# Designing a minibinder against a Bacteroidia mobilization protein

The target is a mobilization protein from Bacteroidia, or possibly one domain of it.

Target sequence: MNKTKNIILRCSVGEKKIIQQLAKKSGLTLSEYCRRQAIHGEVKAIPALSQHEIEYFRMLKTYSTHFNRISSLVRKKDPALVEDIRQLVSELTRLQQRIV

The site is mostly helical and lies in the latter half of the chain, mixing hydrophobic and charged side chains. The binder is a helical protein of 79 residues.

Starting binder: SEQEEADKAEIKRDEEEIARRYAEFEAAYNKALERAGGSEDHAPNMSEDDSVEVLRLLVRLLKAIKKLLEGALRRMLAQ

Predicted structure:
Amino acid sequence: MNKTKNIILRCSVGEKKIIQQLAKKSGLTLSEYCRRQAIHGEVKAIPALSQHEIEYFRMLKTYSTHFNRISSLVRKKDPALVEDIRQLVSELTRLQQRIV
Amino acid sequence: SEQEEADKAEIKRDEEEIARRYAEFEAAYNKALERAGGSEDHAPNMSEDDSVEVLRLLVRLLKAIKKLLEGALRRMLAQ
């Protein structure tokens, strides 16, 4: 099918970054993502993190500096523990990206 | 509905576990800081035993948060 028409959208810098990330997650170009969402999508509320979930992520950021300091003390004695934490943080980051 | 009430109950249980794990982690972290000198600038002075305990409690907290997020993702995909 020939694509012969354009649709022009204006958005903020932050909105464009979010849309680009969503397209990347879907394995699509920006244009293809927007086209599919406009044709097949529904306008609905985006699920939001609860206040507790937001607070726990904020607290993880606060402790990240101290984690680096503390992990050097533990790495020699229990490197598996340090690695477990890194893997859990990576898993949480991926889960957060799929939800948000 | 019965499903909505079950989801609310699961979320509440998961949030309560997170609160418990966070309180345990925070208490251990603050106690370790007091031993090290009383401020976050002194965190590098924490003993090895305190550091291991704090990090083990952090693992438990992170697993509780993961459980909440996995539940949220499951409920989103079922819609």
């Amino acid at each position: 099918m020939n694509k012969t028409k354009n649709i022009i959208l204006r958005c903020s810098v932050g909105e464009k970054k979010i849309i680009q990330q969503l397209a990347k997650k879907s394995g699509l170009t920006l244009s293809e993502y927007c086209r599919r969402q406009a044709i097949h999508g529904e306008v609905k509320a985006i699920p939001a993190l609860s206040q507790h979930e937001i607070e726990y992520f904020r607290m993880l950021k606060t402790y990240s500096t101290h984690f680096n300091r503390i992990s050097s003390l533990v790495r020699k004695k229990d490197p598996a523990l340090v690695e477990d934490i890194r893997q859990l943080v990576s898993e949480l980051t991926r889960l957060q990206q799929r939800i948000v | 509905s019965e499903q909505e009430e079950a989801d609310k109950a699961e979320i509440k249980r998961d949030e309560e576990e997170i609160a418990r794990r966070y309180a345990e982690f925070e208490a251990a972290y603050n106690k370790a800081l007091e031993r090290a000198g009383g401020s976050e600038d002194h965190a590098p002075n924490m003993s090895e035993d305190d550091s291991v305990e704090v990090l083990r409690l952090l693992v438990r907290l992170l697993k509780a948060i993961k459980k909440l997020l996995e539940g949220a993702l499951r409920r989103m995909l079922a819609q």

All structures and changes in binding here come from computer evaluation of predicted complexes, not from measurement. Each round makes replacements in the parent sequence, the best binder so far, and is compared with it.

## Round 1

What happens with F25L and Y29E together in helix 1?

Result: Computed binding goes down. Both original rings rest against target Y63, and binder Y29 also meets target H66. The variant cannot be placed reliably, so lost aromatic packing is only a possible cause.

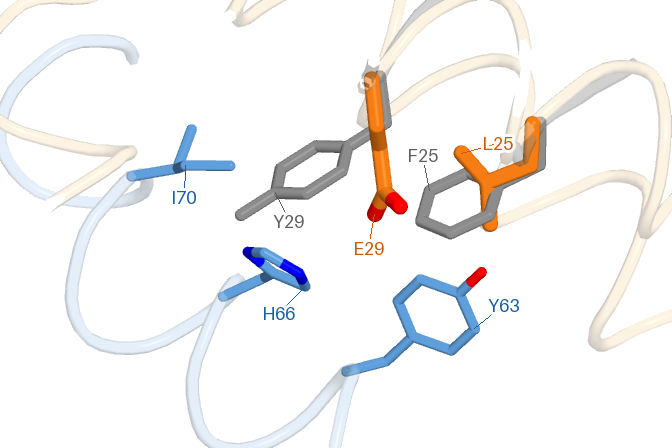
F25L and Y29E near target Y63, H66 and I70, with old side chains gray, new ones orange and target residues blue. Throughout, dashed lines are the polar contacts of just the one model drawn; only those that persist from model to model count as bonds in the text.

## Round 2

How does Y22W, a larger ring in helix 1, fare?

Result: Predicted binding is essentially unchanged, so tyrosine stays. Either ring lies against target Y56 and M59, suggesting that the extra bulk adds little.

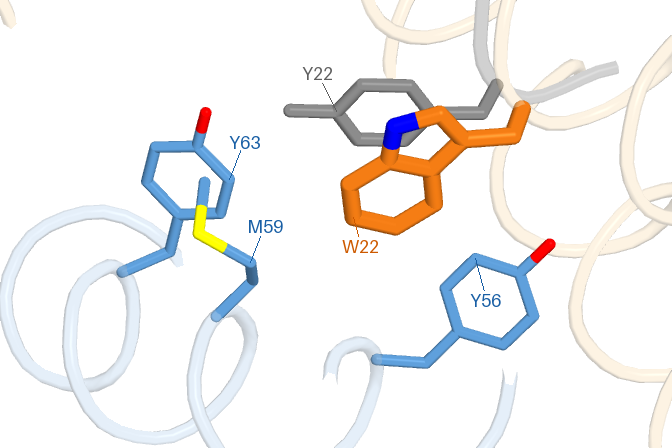
Y22W beside target Y56, M59 and Y63.

## Round 3

What does Y29L alone do in helix 1?

Result: Predicted affinity decreases. Tyrosine lies against target Y63 and H66, whereas leucine only grazes H66, probably lacking the ring's reach. Elsewhere, binder E15 gains a hydrogen bond to target H52, but binder Y22 and I65 lose packing against target Y56 and L92, respectively.

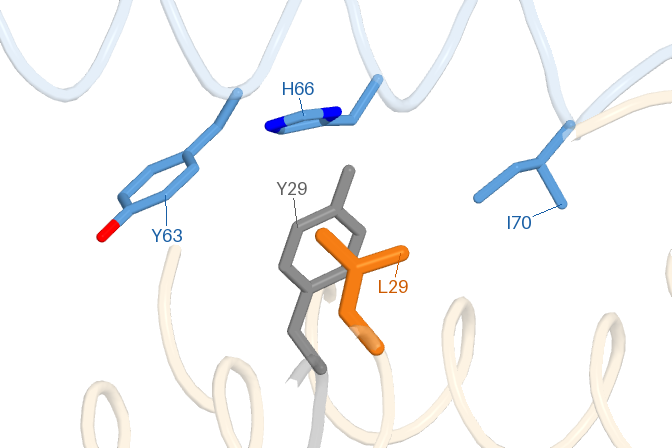
Y29L with target Y63, H66 and I70.

## Round 4

What follows from E40D and P44A in helix 2?

Result: The predicted effect is neutral, and neither is kept. The shorter acid retains a backbone hydrogen bond with target R69 but loses the bond to target H66. Proline's packing against R69 gives way to alanine's faint contact with target L73.

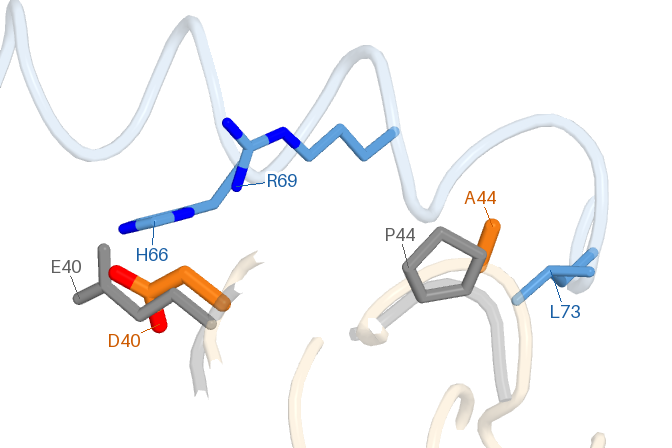
E40D and P44A near target H66, R69 and L73.

## Round 5

How do K66V and L69W in helix 3 compare with the parent sequence?

Result: The variant is far inferior by the score. In the parent, K66 forms a salt bridge with target E91, and L69 nestles against target F57, L95 and I99. Lost charge or excess bulk could be responsible, but no dependable arrangement of the complex emerges.

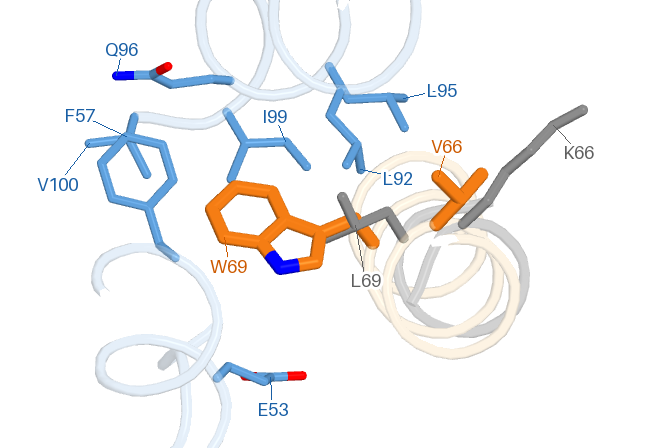
K66V and L69W among target F57, L92, L95 and I99.

## Round 6

What is the effect of S51A in helix 3?

Result: Predicted binding is improved, and S51A joins the parent sequence. Serine only skims target I70, L73 and V74, while alanine settles against L73. Removing a hydroxyl probably suits this hydrophobic patch, although binder E48 loses its packing against target K77.

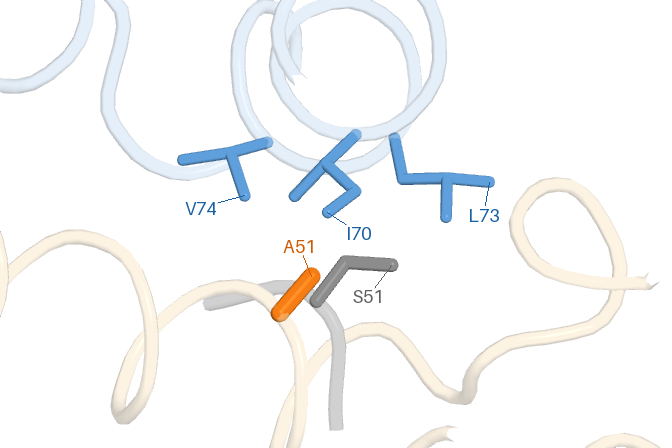
S51A beside target I70, L73 and V74.

## Round 7

Does D41E in helix 2 change anything?

Result: Computed binding holds level, and D41 remains. Neither acid makes lasting contact with the target.

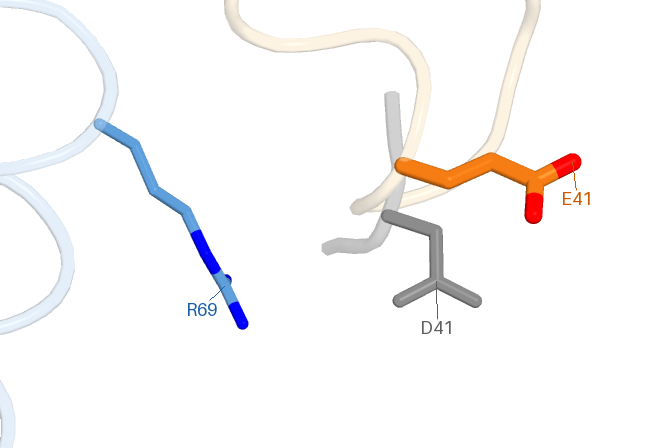
D41E shown with target R69.

## Round 8

What comes of V59I and M76W in helix 3?

Result: Predicted affinity decreases sharply. Binder position 59 shifts from target I85 and L88 to L81 and I85. At binder position 76, a glancing contact with target R98 gives way to packing against target I46 and P47. Binder L58 and I65 lose their respective contacts with target I85 and L92, so added bulk may unseat the helix.

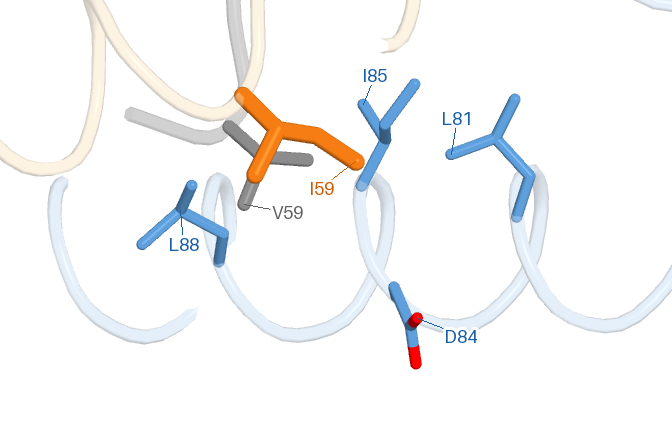
V59I among target L81, D84, I85 and L88.

## Round 9

How does I65V, a shorter side chain in helix 3, perform?

Result: Predicted binding is about the same, so I65 stays. Valine keeps contact with target L92 but not Y56, and binder L73 parts from target I99. These losses appear tolerable.

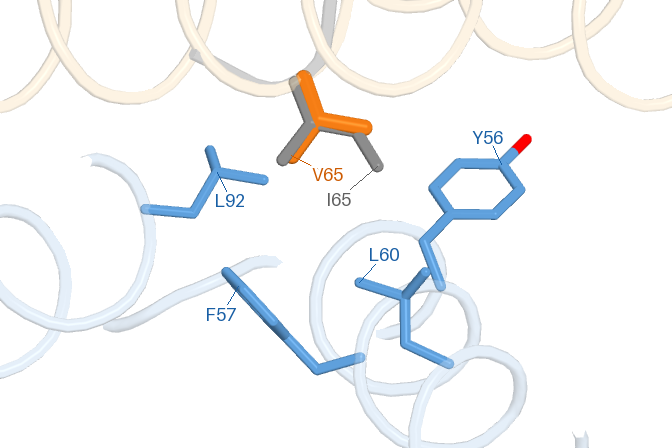
I65V near target Y56, F57, L60 and L92.

## Round 10

What happens when L55R adds a charge to helix 3?

Result: The predicted effect is negative. Leucine sits among target F67, I70, V74, L81 and I85, a hydrophobic pocket likely to disfavor charge. The binder now docks differently, with arginine hydrogen-bonding to the target A48 backbone, pairing with target E53 and touching target I99.

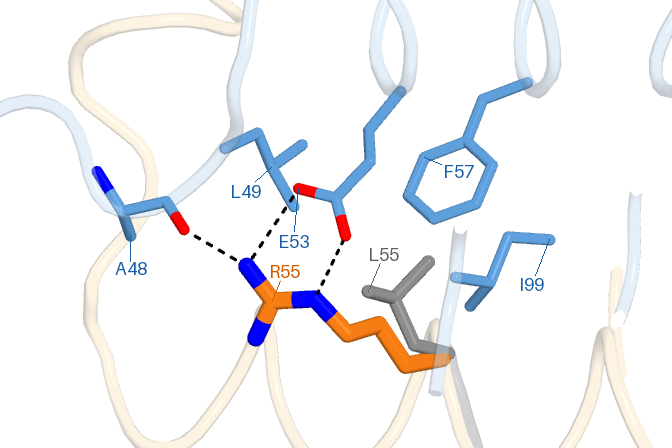
L55R near target A48, E53 and I99, with the old binder laid onto the new pose.

## Round 11

Does E15H in helix 1 make a difference?

Result: The variant is comparable by the score and is not kept. Glutamate hydrogen-bonds to target S50 but lies near the similarly charged target E53. Histidine instead packs against and hydrogen-bonds to target Y56, apparently an even trade.

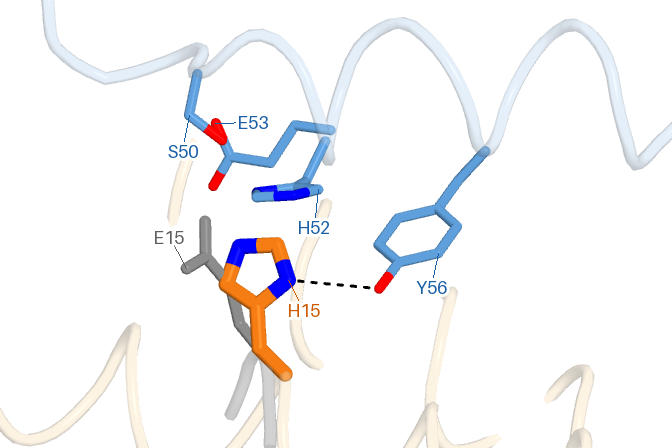
E15H with target S50, H52, E53 and Y56.

## Round 12

How do L55A and A72R in helix 3 fare together?

Result: Computed binding goes up, and both are carried forward. Of leucine's pocket contacts, alanine keeps only target V74 and L81. Where binder A72 merely brushes target I99, arginine packs against it, forms a salt bridge with target E53 and hydrogen-bonds to the backbone of target P47 and A48. These bonds may drive the gain, but neither replacement is tested alone.

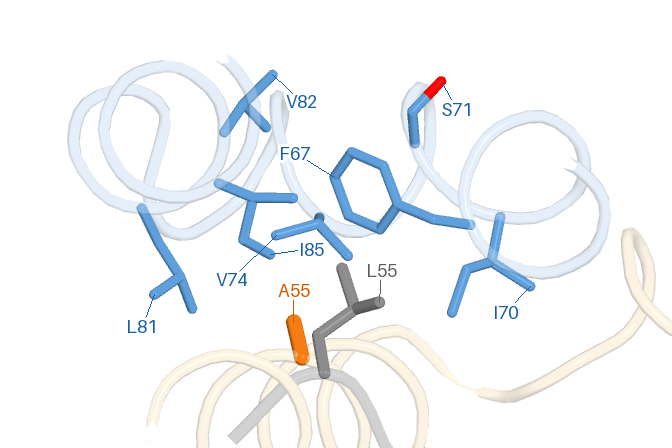
L55A among target F67, I70, V74, L81 and I85.

## Round 13

What about E15R in helix 1 with A55L in helix 3?

Result: Predicted binding is reduced. Arginine still touches target H52 but lacks the hydrogen bond that glutamate makes there in this parent. Leucine refills its pocket, yet binder E48, V52 and L58 lose packing against target K76, K77 and F67, respectively. Either replacement could be responsible.

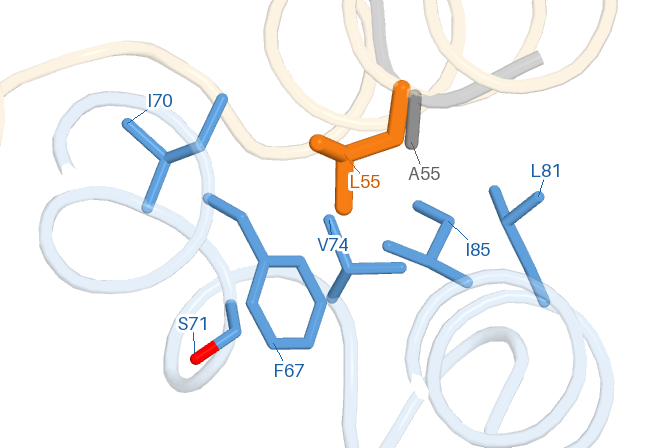
A55L with target F67, I70, V74, L81 and I85.

## Round 14

What do A43R in helix 2 and A55M in helix 3 produce?

Result: Predicted affinity decreases. Methionine reaches the same pocket residues as leucine. Arginine adds contacts with target H66 and I70 but puts positive charge beside target R69, alanine's packing partner, which loses its salt bridge to binder E40. Repulsion or crowding may outweigh the added packing.

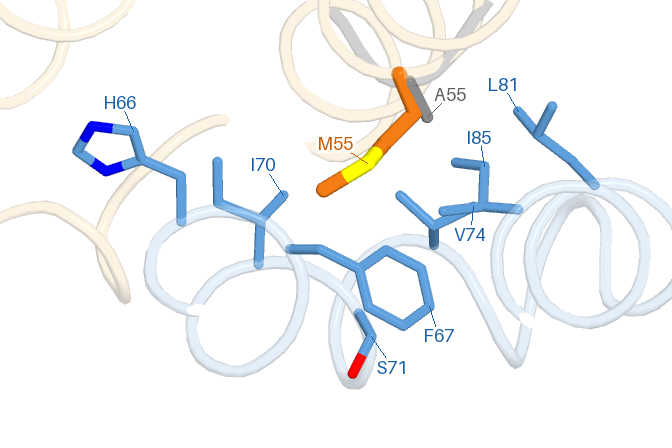
A55M near target F67, I70, V74, L81 and I85.

## Round 15

Does E70D in helix 3 matter?

Result: The predicted effect is neutral, so E70 remains. The shorter acid largely withdraws from target L95, and binder K66 trades its salt bridge with target E91 for simple packing.

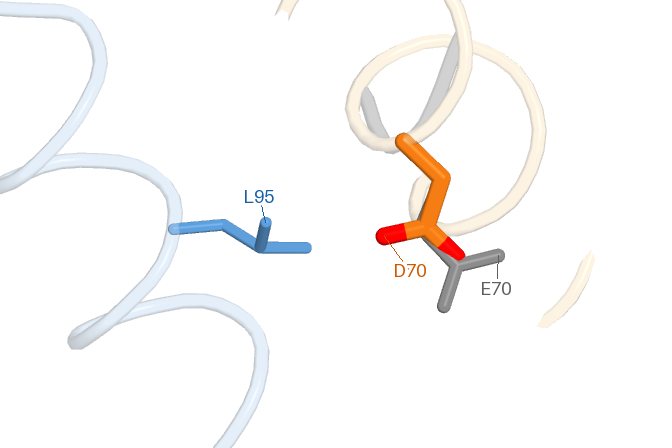
E70D beside target L95.

## Round 16

What does Q79L do at the binder's tail?

Result: Computed binding stays about level, and Q79 is retained. Glutamine scarcely reaches target K44, and leucine finds no consistent partner.

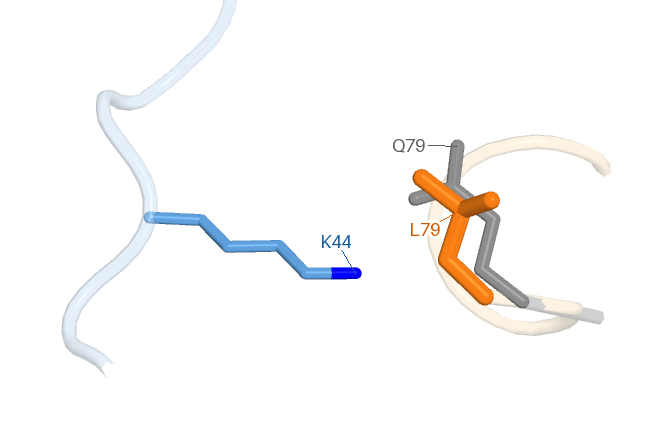
Q79L shown with target K44.

## Round 17

How does Y22R in helix 1 turn out?

Result: Predicted affinity increases, and Y22R enters the parent sequence. Tyrosine rests against target M59 and Y63. Arginine keeps the M59 contact, hydrogen-bonds to Y63 and forms a salt bridge with target E55, while binder E26 also engages Y63. A charged tip on a long stem seems to offer what neither tyrosine nor tryptophan does.

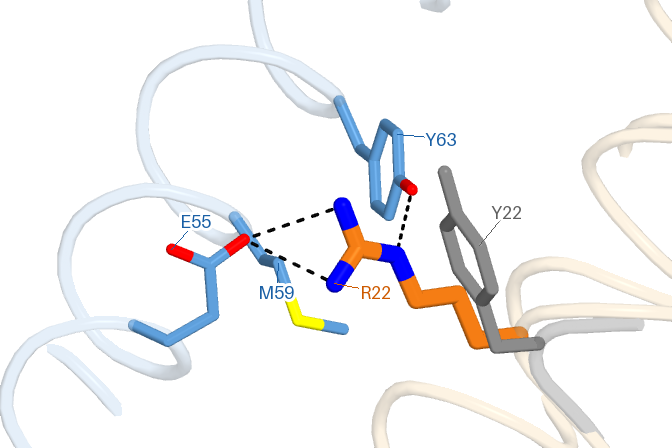
Y22R with target E55, M59 and Y63.

## Round 18

What is the effect of L77E in helix 3?

Result: Predicted binding is effectively unchanged, and L77 stays. Glutamate forms a salt bridge with target R98, which leucine only grazes. The contacts do not explain why this brings no gain.

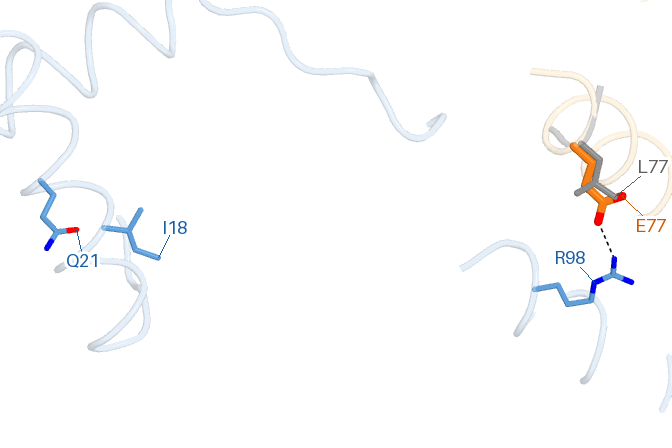
L77E near target I18, Q21 and R98.

## What the target wants from a binder

The best design carries Y22R, S51A, L55A and A72R. It is far superior to the start by the score, and its interface is predicted with confidence.

Final binder: SEQEEADKAEIKRDEEEIARRRAEFEAAYNKALERAGGSEDHAPNMSEDDAVEVARLLVRLLKAIKKLLEGRLRRMLAQ

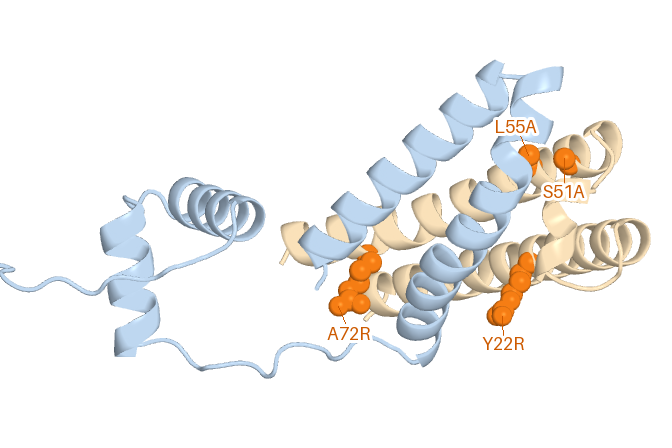
The final complex, with the target pale blue, the binder pale orange and side chains that differ from the start as orange spheres.

The predictions favor an aliphatic face on binder helix 3, where L58, V59, L62, I65 and L69 cover target F57, F67, I85, L88, L92, L95 and I99. Alanine suits binder position 51. It also serves at 55, though that evidence comes only from paired replacements. On helix 1, tyrosine is preferred at 29, beside target H66, while binder F25 covers target Y63.

Around this core, the favored design matches charges: binder R22 and R72 meet target E55 and E53, and binder E40, D49, R56 and K66 pair with target R69, K77, D78 and E91.

The predictions disfavor arginine at binder position 55 and, most strongly, the helix 3 combinations that include tryptophan at 69 or 76. The replacements tried at peripheral positions 41, 77 and 79 offer little.